The target was 2-oxo-4-hydroxy-4-carboxy-5-ureidoimidazoline decarboxylase from Planotetraspora: MRELSQEDLRSCCASTAWVSAVARRGPYRDLAGLIDAGEAAIAGLSWADVAEALSAHPRIGERRAGDGKEAAWSRSEQSGTATAGQAVLDAIRDGNAAYEERFGHVYLVCATGRSAEEMLVFLRERLAGDEESERKIVREELTAIVKLRLAKLWEGR

The starting nanobody, numbered sequentially along its chain, was: QVQLQESGGGLVQAGGSLRLSCAASGSILSIATMDWDRQAPGKQRELVATINSRGDTDYADSVKGRFTISRDNAKNTVYLQMNSLKPEDTAVYYCNALLKNEGGKYTFYWGQGTQVTVSS

Predicted complex (target, then binder):
């Protein structure tokens, strides 16, 4: 059984409601149980709670500064942008601005295992979608990010 | 009110060439990025080529050296010159653009697509 600090949980997801829900189900016997709790907690969030989580995420193409776990994880997660050409990076930057103007929050995408070109295509497809469909995709992407971070947290303890 | 219209698709023999055009019409203040994507049946849409307002270009590896993207800002038109075509290039090709309309917001627009079929 492992007890996880609220600070460590917040590094995985910045929603206060999410952190509280996952902490209440602790301690955890294994990573599978932690992942299940993390997923269930995201499914139960209000949109305001999801928006809180999003406020901690940088735009794709921006580097998170700092020495904390979350900042290092963010930089590693975006490694696929390191080899992108200038036209693709500029398209992502301009697309982020348009996305934020329309939806009121950052474009959230799980960058692990995806190229900058793939993330640009996803951005354009999602920018064309309606708000209800986009909110569903945001939860899916947040869940993917959180699951990867919970695995990292589990192994680094 | 803003519309993108692709043209230039069709059936061509392997090794042949096609030139796609995409004209943006309507009340347009500025165009930031214009792109060509493609989608083959049962596959995900993929970026083919992109061009920004400064004229920088990037290409998918699968088309680099064979395809050339260009834009004519006076006509609000983007082109895709496709040379040395292969059967694997068969897809619906979509033009898309990020542009600022008369309302002052950047909005993303898609064309309806044009079919390119490359026979062996």
């Amino acid at each position: 059984m492992r007890e996880l600090s609220q600070e460590d949980l917040r590094s995985c997801c910045a929603s206060t409601a999410w952190v509280s829900a996952v902490a209440r189900r602790g301690p955890y016997r294994d990573l599978a149980g932690l992942i299940d709790a993390g997923e269930a907690a995201i499914a139960g969030l209000s949109w305001a709670d999801v928006a809180e989580a999003l406020s901690a995420h940088p735009r794709i193409g921006e580097r998170r500064a700092g020495d904390g776990k979350e900042a290092a994880w963010s930089r590693s997660e975006q490694s696929g942008t390191a080899t992108a050409g200038q036209a693709v990076l500029d398209a992502i930057r301009d697309g982020n601005a348009a996305y934020e103007e329309r939806f009121g929050h950052v474009y959230l995408v799980c960058a692990t295992g995806r190229s900058a070109e793939e993330m640009l295509v996803f951005l354009r497809e999602r920018l064309a979608g309606d708000e209800e469909s986009e909110r569903k995709i945001v939860r899916e992407e947040l869940t993917a990010i959180v699951k990867l971070r919970l695995a990292k947290l589990w192994e680094g303890r | 009110q803003v519309q993108l219209q692709e043209s230039g698709g069709g059936l061509v023999q392997a090794g042949g060439s096609l030139r796609l055009s995409c004209a943006a019409s309507g009340s347009i203040l500025s165009i930031a990025t214009m792109d060509w994507d493609r989608q083959a049946p049962g596959k995900q849409r993929e970026l083919v080529a992109t061009i920004n307002s400064r004229g920088d270009t990037d290409y998918a590896d699968s088309v680099k050296g064979r395809f050339t993207i260009s834009r004519d800002n006076a006509k609000n038109t983007v082109y895709l010159q496709m040379n040395s075509l292969k059967p694997e290039d068969t897809a619906v090709y979509y033009c898309n653009a990020l542009l600022k309309n008369e309302g002052g917001k950047y909005t993303f627009y898609w064309g309806q697509g044009t079919q390119v079929t490359v026979s062996s």

All structures and effects described here are predictions from a structural model, and none was verified by experiment.

The first mutant, T50F+D56V, was predicted to be severely damaging. Both swaps lay in CDR2, where T50 had rested against the target's A87 and V88, and D56 had sat near the like-charged target D90. The mutant could not be placed reliably. Removing a repulsion should help, so the bulky phenylalanine may have been the problem, though the swaps were not tested apart.

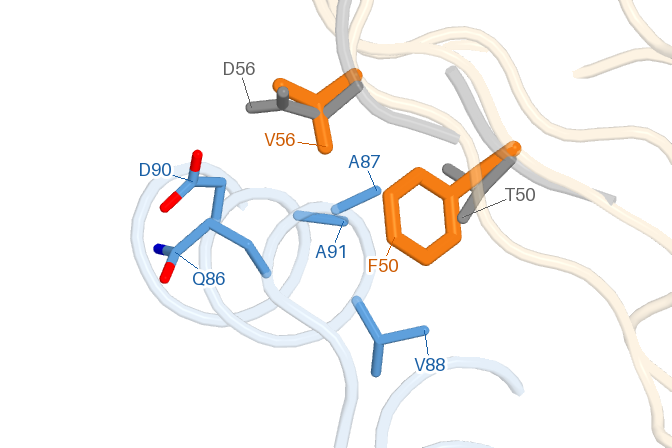
T50F+D56V laid onto the earlier design's pose near target A87, V88 and D90, with old side chains gray, new ones orange and target residues blue. Only one of the repeated predictions is pictured each time, with dashes for its possible hydrogen bonds; only those that persist from model to model count as bonds in the text.

T57L+L98E ranked far below the starting design, which remained the template, the best design so far. T57 in CDR2 had only grazed the target's A87, while L98 in CDR3 had leaned on its D94. No dependable complex emerged, possibly because glutamate brought a negative charge up to that aspartate.

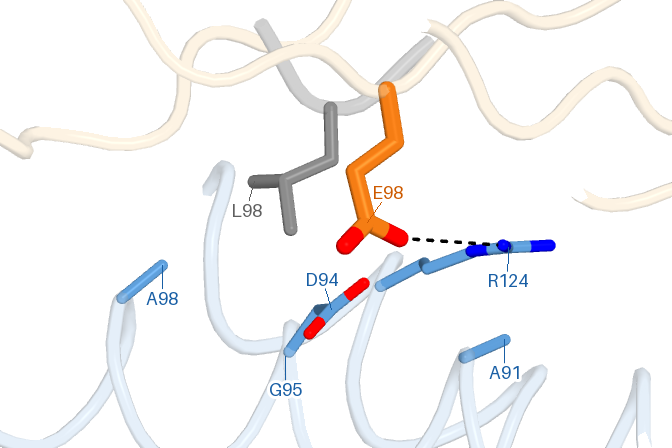
L98E near target D94, G95 and A98.

With K105L+Y106E, the modelled interaction got much weaker. In CDR3, K105 had lain against the target's E101, and Y106 had brushed its A98 and E101. The binding mode became uncertain. Removing a positive charge and adding a negative one beside a glutamate was a plausible cause.

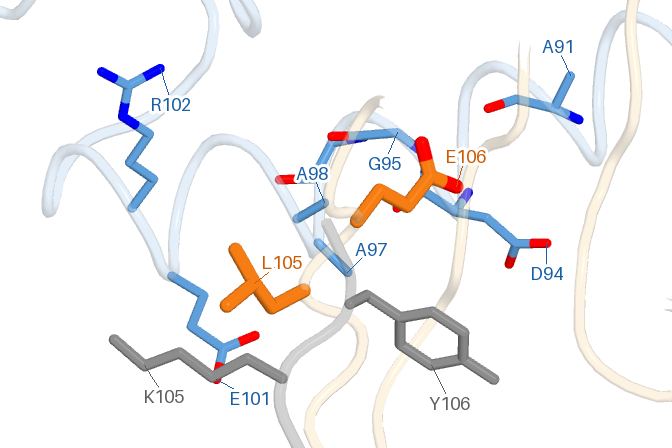
K105L+Y106E laid onto the earlier design's pose near target A98 and E101.

N96K+L98I was expected to be a far weaker binder. N96 in CDR3 had hydrogen-bonded to the target's R124, and lysine would set a like charge there. Isoleucine also changed the shape offered to target D94. With no trustworthy pose, neither effect could be confirmed.

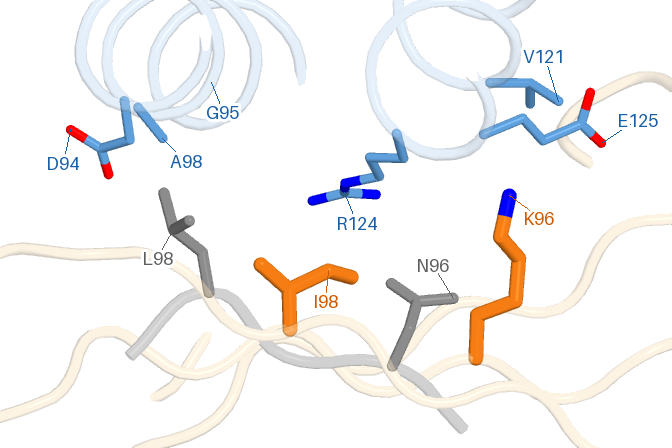
N96K+L98I near target D94 and R124.

T50P+D58Q was predicted to be very harmful. D58 in CDR2 had nestled against the target's G85, A87 and V88, hydrogen-bonding to the backbone of the latter two. The model found no clear placement. Glutamine may have been too long for those bonds, and proline may have distorted the strand at position 50.

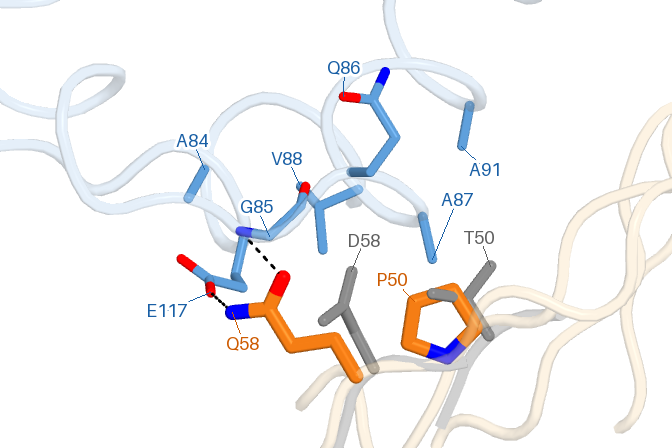
T50P+D58Q near target G85, A87 and V88.

T50S+R54K also ranked much lower, and its position on the target was unresolved. Both swaps were conservative, but serine lacks a methyl group that may have helped T50 fit against target A87 and V88. Lysine kept the charge of R54 in CDR2, though perhaps not the geometry of its salt bridge to target D90.

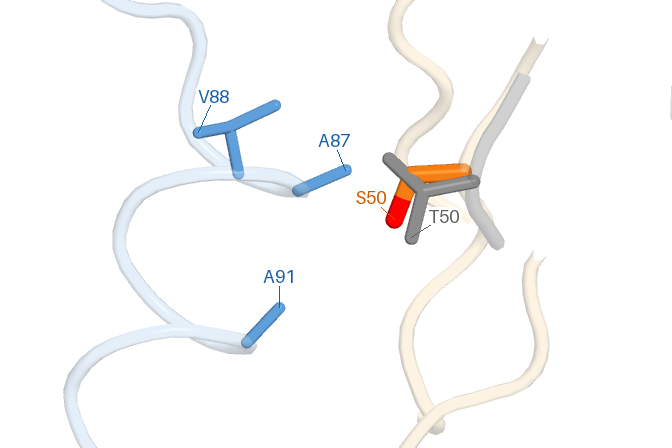
T50S near target A87 and V88.

A32K+L98Y was predicted to be advantageous and became the template. K32 in CDR1 only skimmed the target's D94, as alanine had, and Y98 took over leucine's contact with that residue. The gains appeared elsewhere: binder T33 hydrogen-bonded to D94, framework L47 reached target L120, and K105 formed a salt bridge with target E101. The broader ring and added positive charge may have settled the loops against this acidic surface, but neither swap could be credited alone.

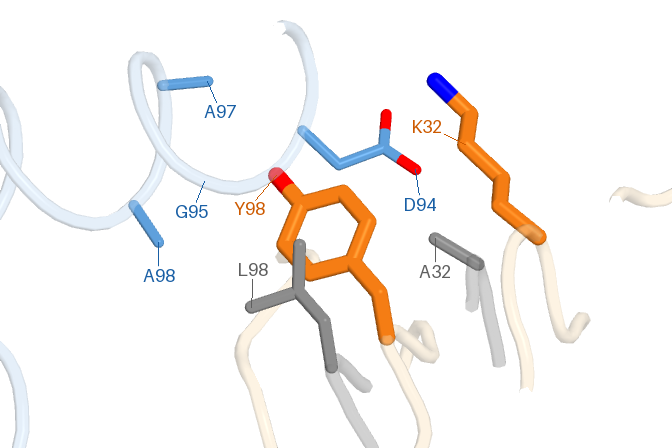
A32K+L98Y near target D94, G95, A97 and A98.

On this new template, D56G+F108Y made the modelled interaction weaker. Glycine removed the like charge near target D90 and lightly touched A87. In CDR3, F108 had lain across the target's D94, G95, A98, R124 and L127. Tyrosine lost the D94 contact but hydrogen-bonded to the backbone of target A91, while binder W110 reached target A128. These contacts did not readily explain the decline.

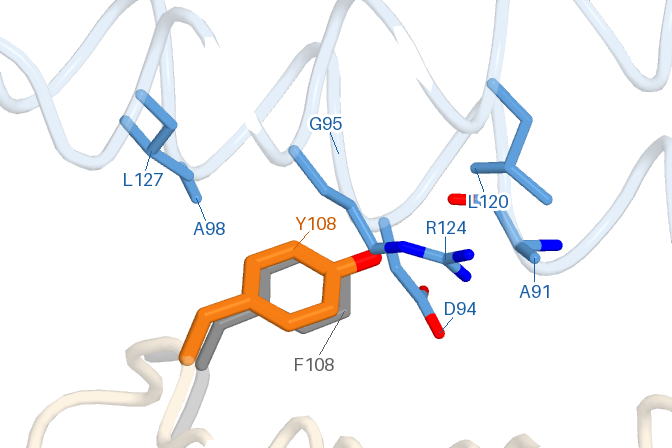
F108Y among target A91, D94, G95, R124 and L127.

N52E+D58I was predicted to be highly damaging, and no convincing complex formed. N52 in CDR2 had hydrogen-bonded to target D90, which would be likely to repel a glutamate. The isoleucine side chain, meanwhile, could not replace D58's hydrogen bonds to the target backbone.

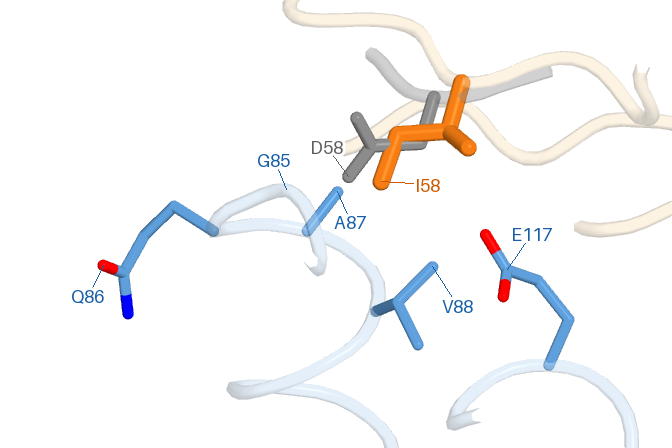
D58I near target G85, A87 and V88.

N52Y+D56N ranked far lower too, with its pose left in doubt. Asparagine at 56 removed a charge near target D90 with little change in size. Tyrosine at 52, however, may have been too large to preserve the hydrogen bond to D90.

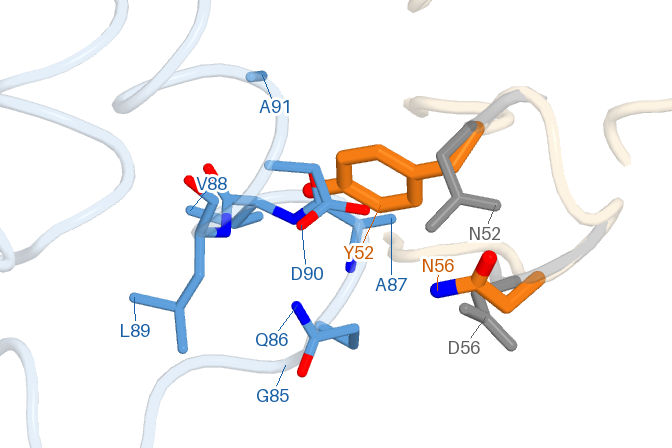
N52Y+D56N laid onto the earlier design's pose near target A87, D90 and A91.

For T33D+T57W, predicted binding was much weaker. In CDR1, aspartate kept T33's contact with target A91 but traded the hydrogen bond to D94 for a like-charge encounter, the likeliest cause. W57 still only grazed target A87. Binder K32 gained a salt bridge to D94, and Y98 and W110 reached target A98 and A128, respectively, but F108 lost touch with D94.

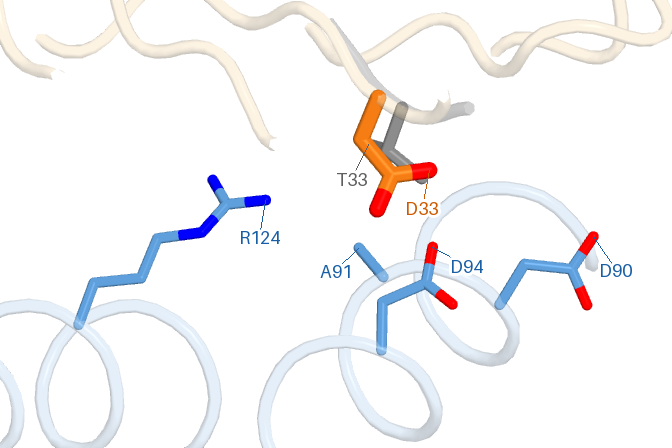
T33D near target A91 and D94.

N96E+K105Y was predicted to be strongly harmful and gave no reliable pose. Tyrosine could not keep K105's salt bridge to target E101. Glutamate offered a complementary charge to target R124, but may have fitted less well than the shorter, neutral N96.

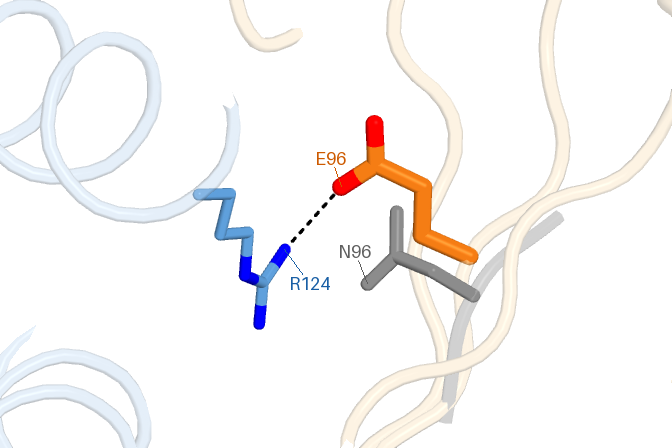
N96E beside target R124.

R54Y+N96D was expected to be a much weaker binder. In this template R54 only brushed the target's Q86 and D90, and tyrosine kept just the faint D90 contact. Binder D96 replaced a hydrogen bond to target R124 with a salt bridge, while L47 lost its contact with target L120 and K105 no longer lay snugly against E101. Binder D35 and D37 already paired with R124, so a third acid may have crowded the site with negative charge.

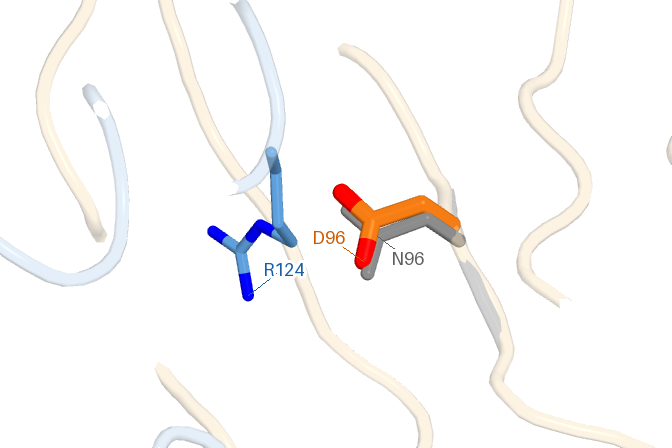
N96D beside target R124.

D35S+R54H ranked higher and was carried forward as the template. In CDR1, serine replaced D35's salt bridge to target R124 with a hydrogen bond, and H54 made no lasting target contact. Binder N52 gained contact with target A87, and Y98 hydrogen-bonded to the backbone of D94, although T33 and L47 lost their contacts with target A91 and L120. Less negative charge around R124 may have suited the site, but the swaps were not separated.

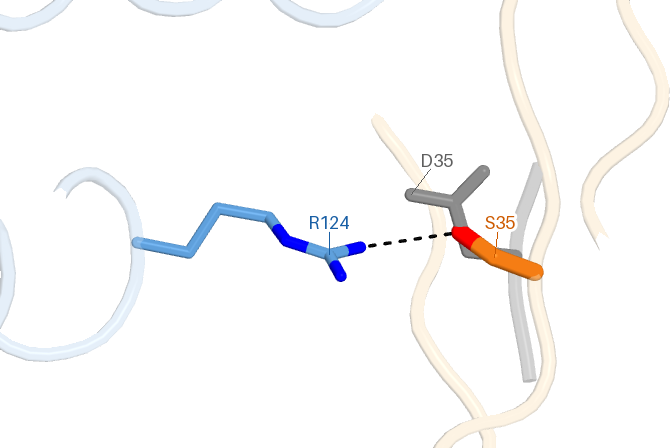
D35S beside target R124.

With Y98E+K105I, the modelled interaction got far weaker and the placement became unreliable. The mutant gave up both the tyrosine against target D94 and the salt bridge to target E101. As with L98E, an acid near D94 was a likely liability.

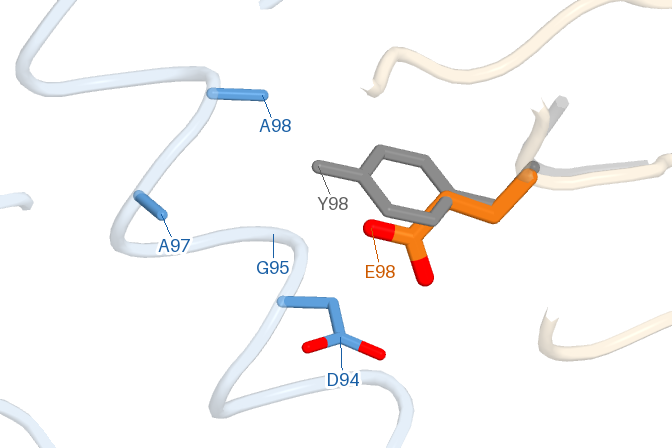
Y98E near target D94, G95, A97 and A98.

The best design overall was therefore A32K+D35S+R54H+L98Y, which ranked far above the start and had a confidently predicted interface: QVQLQESGGGLVQAGGSLRLSCAASGSILSIKTMSWDRQAPGKQRELVATINSHGDTDYADSVKGRFTISRDNAKNTVYLQMNSLKPEDTAVYYCNAYLKNEGGKYTFYWGQGTQVTVSS

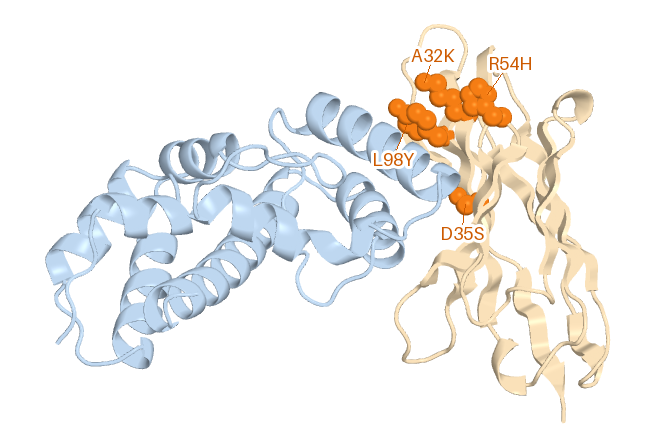
The final complex, with the target pale blue, the binder pale orange and side chains that differ from the start as orange spheres.

For this target, the predictions favored surrounding R124 with one acid, binder D37, the neutral hydrogen-bonding S35 and N96, and the aromatic F108 and W110. Along the target's acidic stretch, they favored N52 at D90, tyrosine at position 98 against D94, and K105 at E101. T50 and D58 fitted against target A87 and V88, with D58 bonding to their backbone, while framework R45 and L47 covered target V121 and E117. Position 54 needed no steady contact.

The predictions disfavored acids at binder positions 33, 52, 98 and 106, either charge at 96, loss of the lysine at 105, and replacement of T50 or D58. Because every mutant carried two swaps, each of these preferences remained an inference from pairs.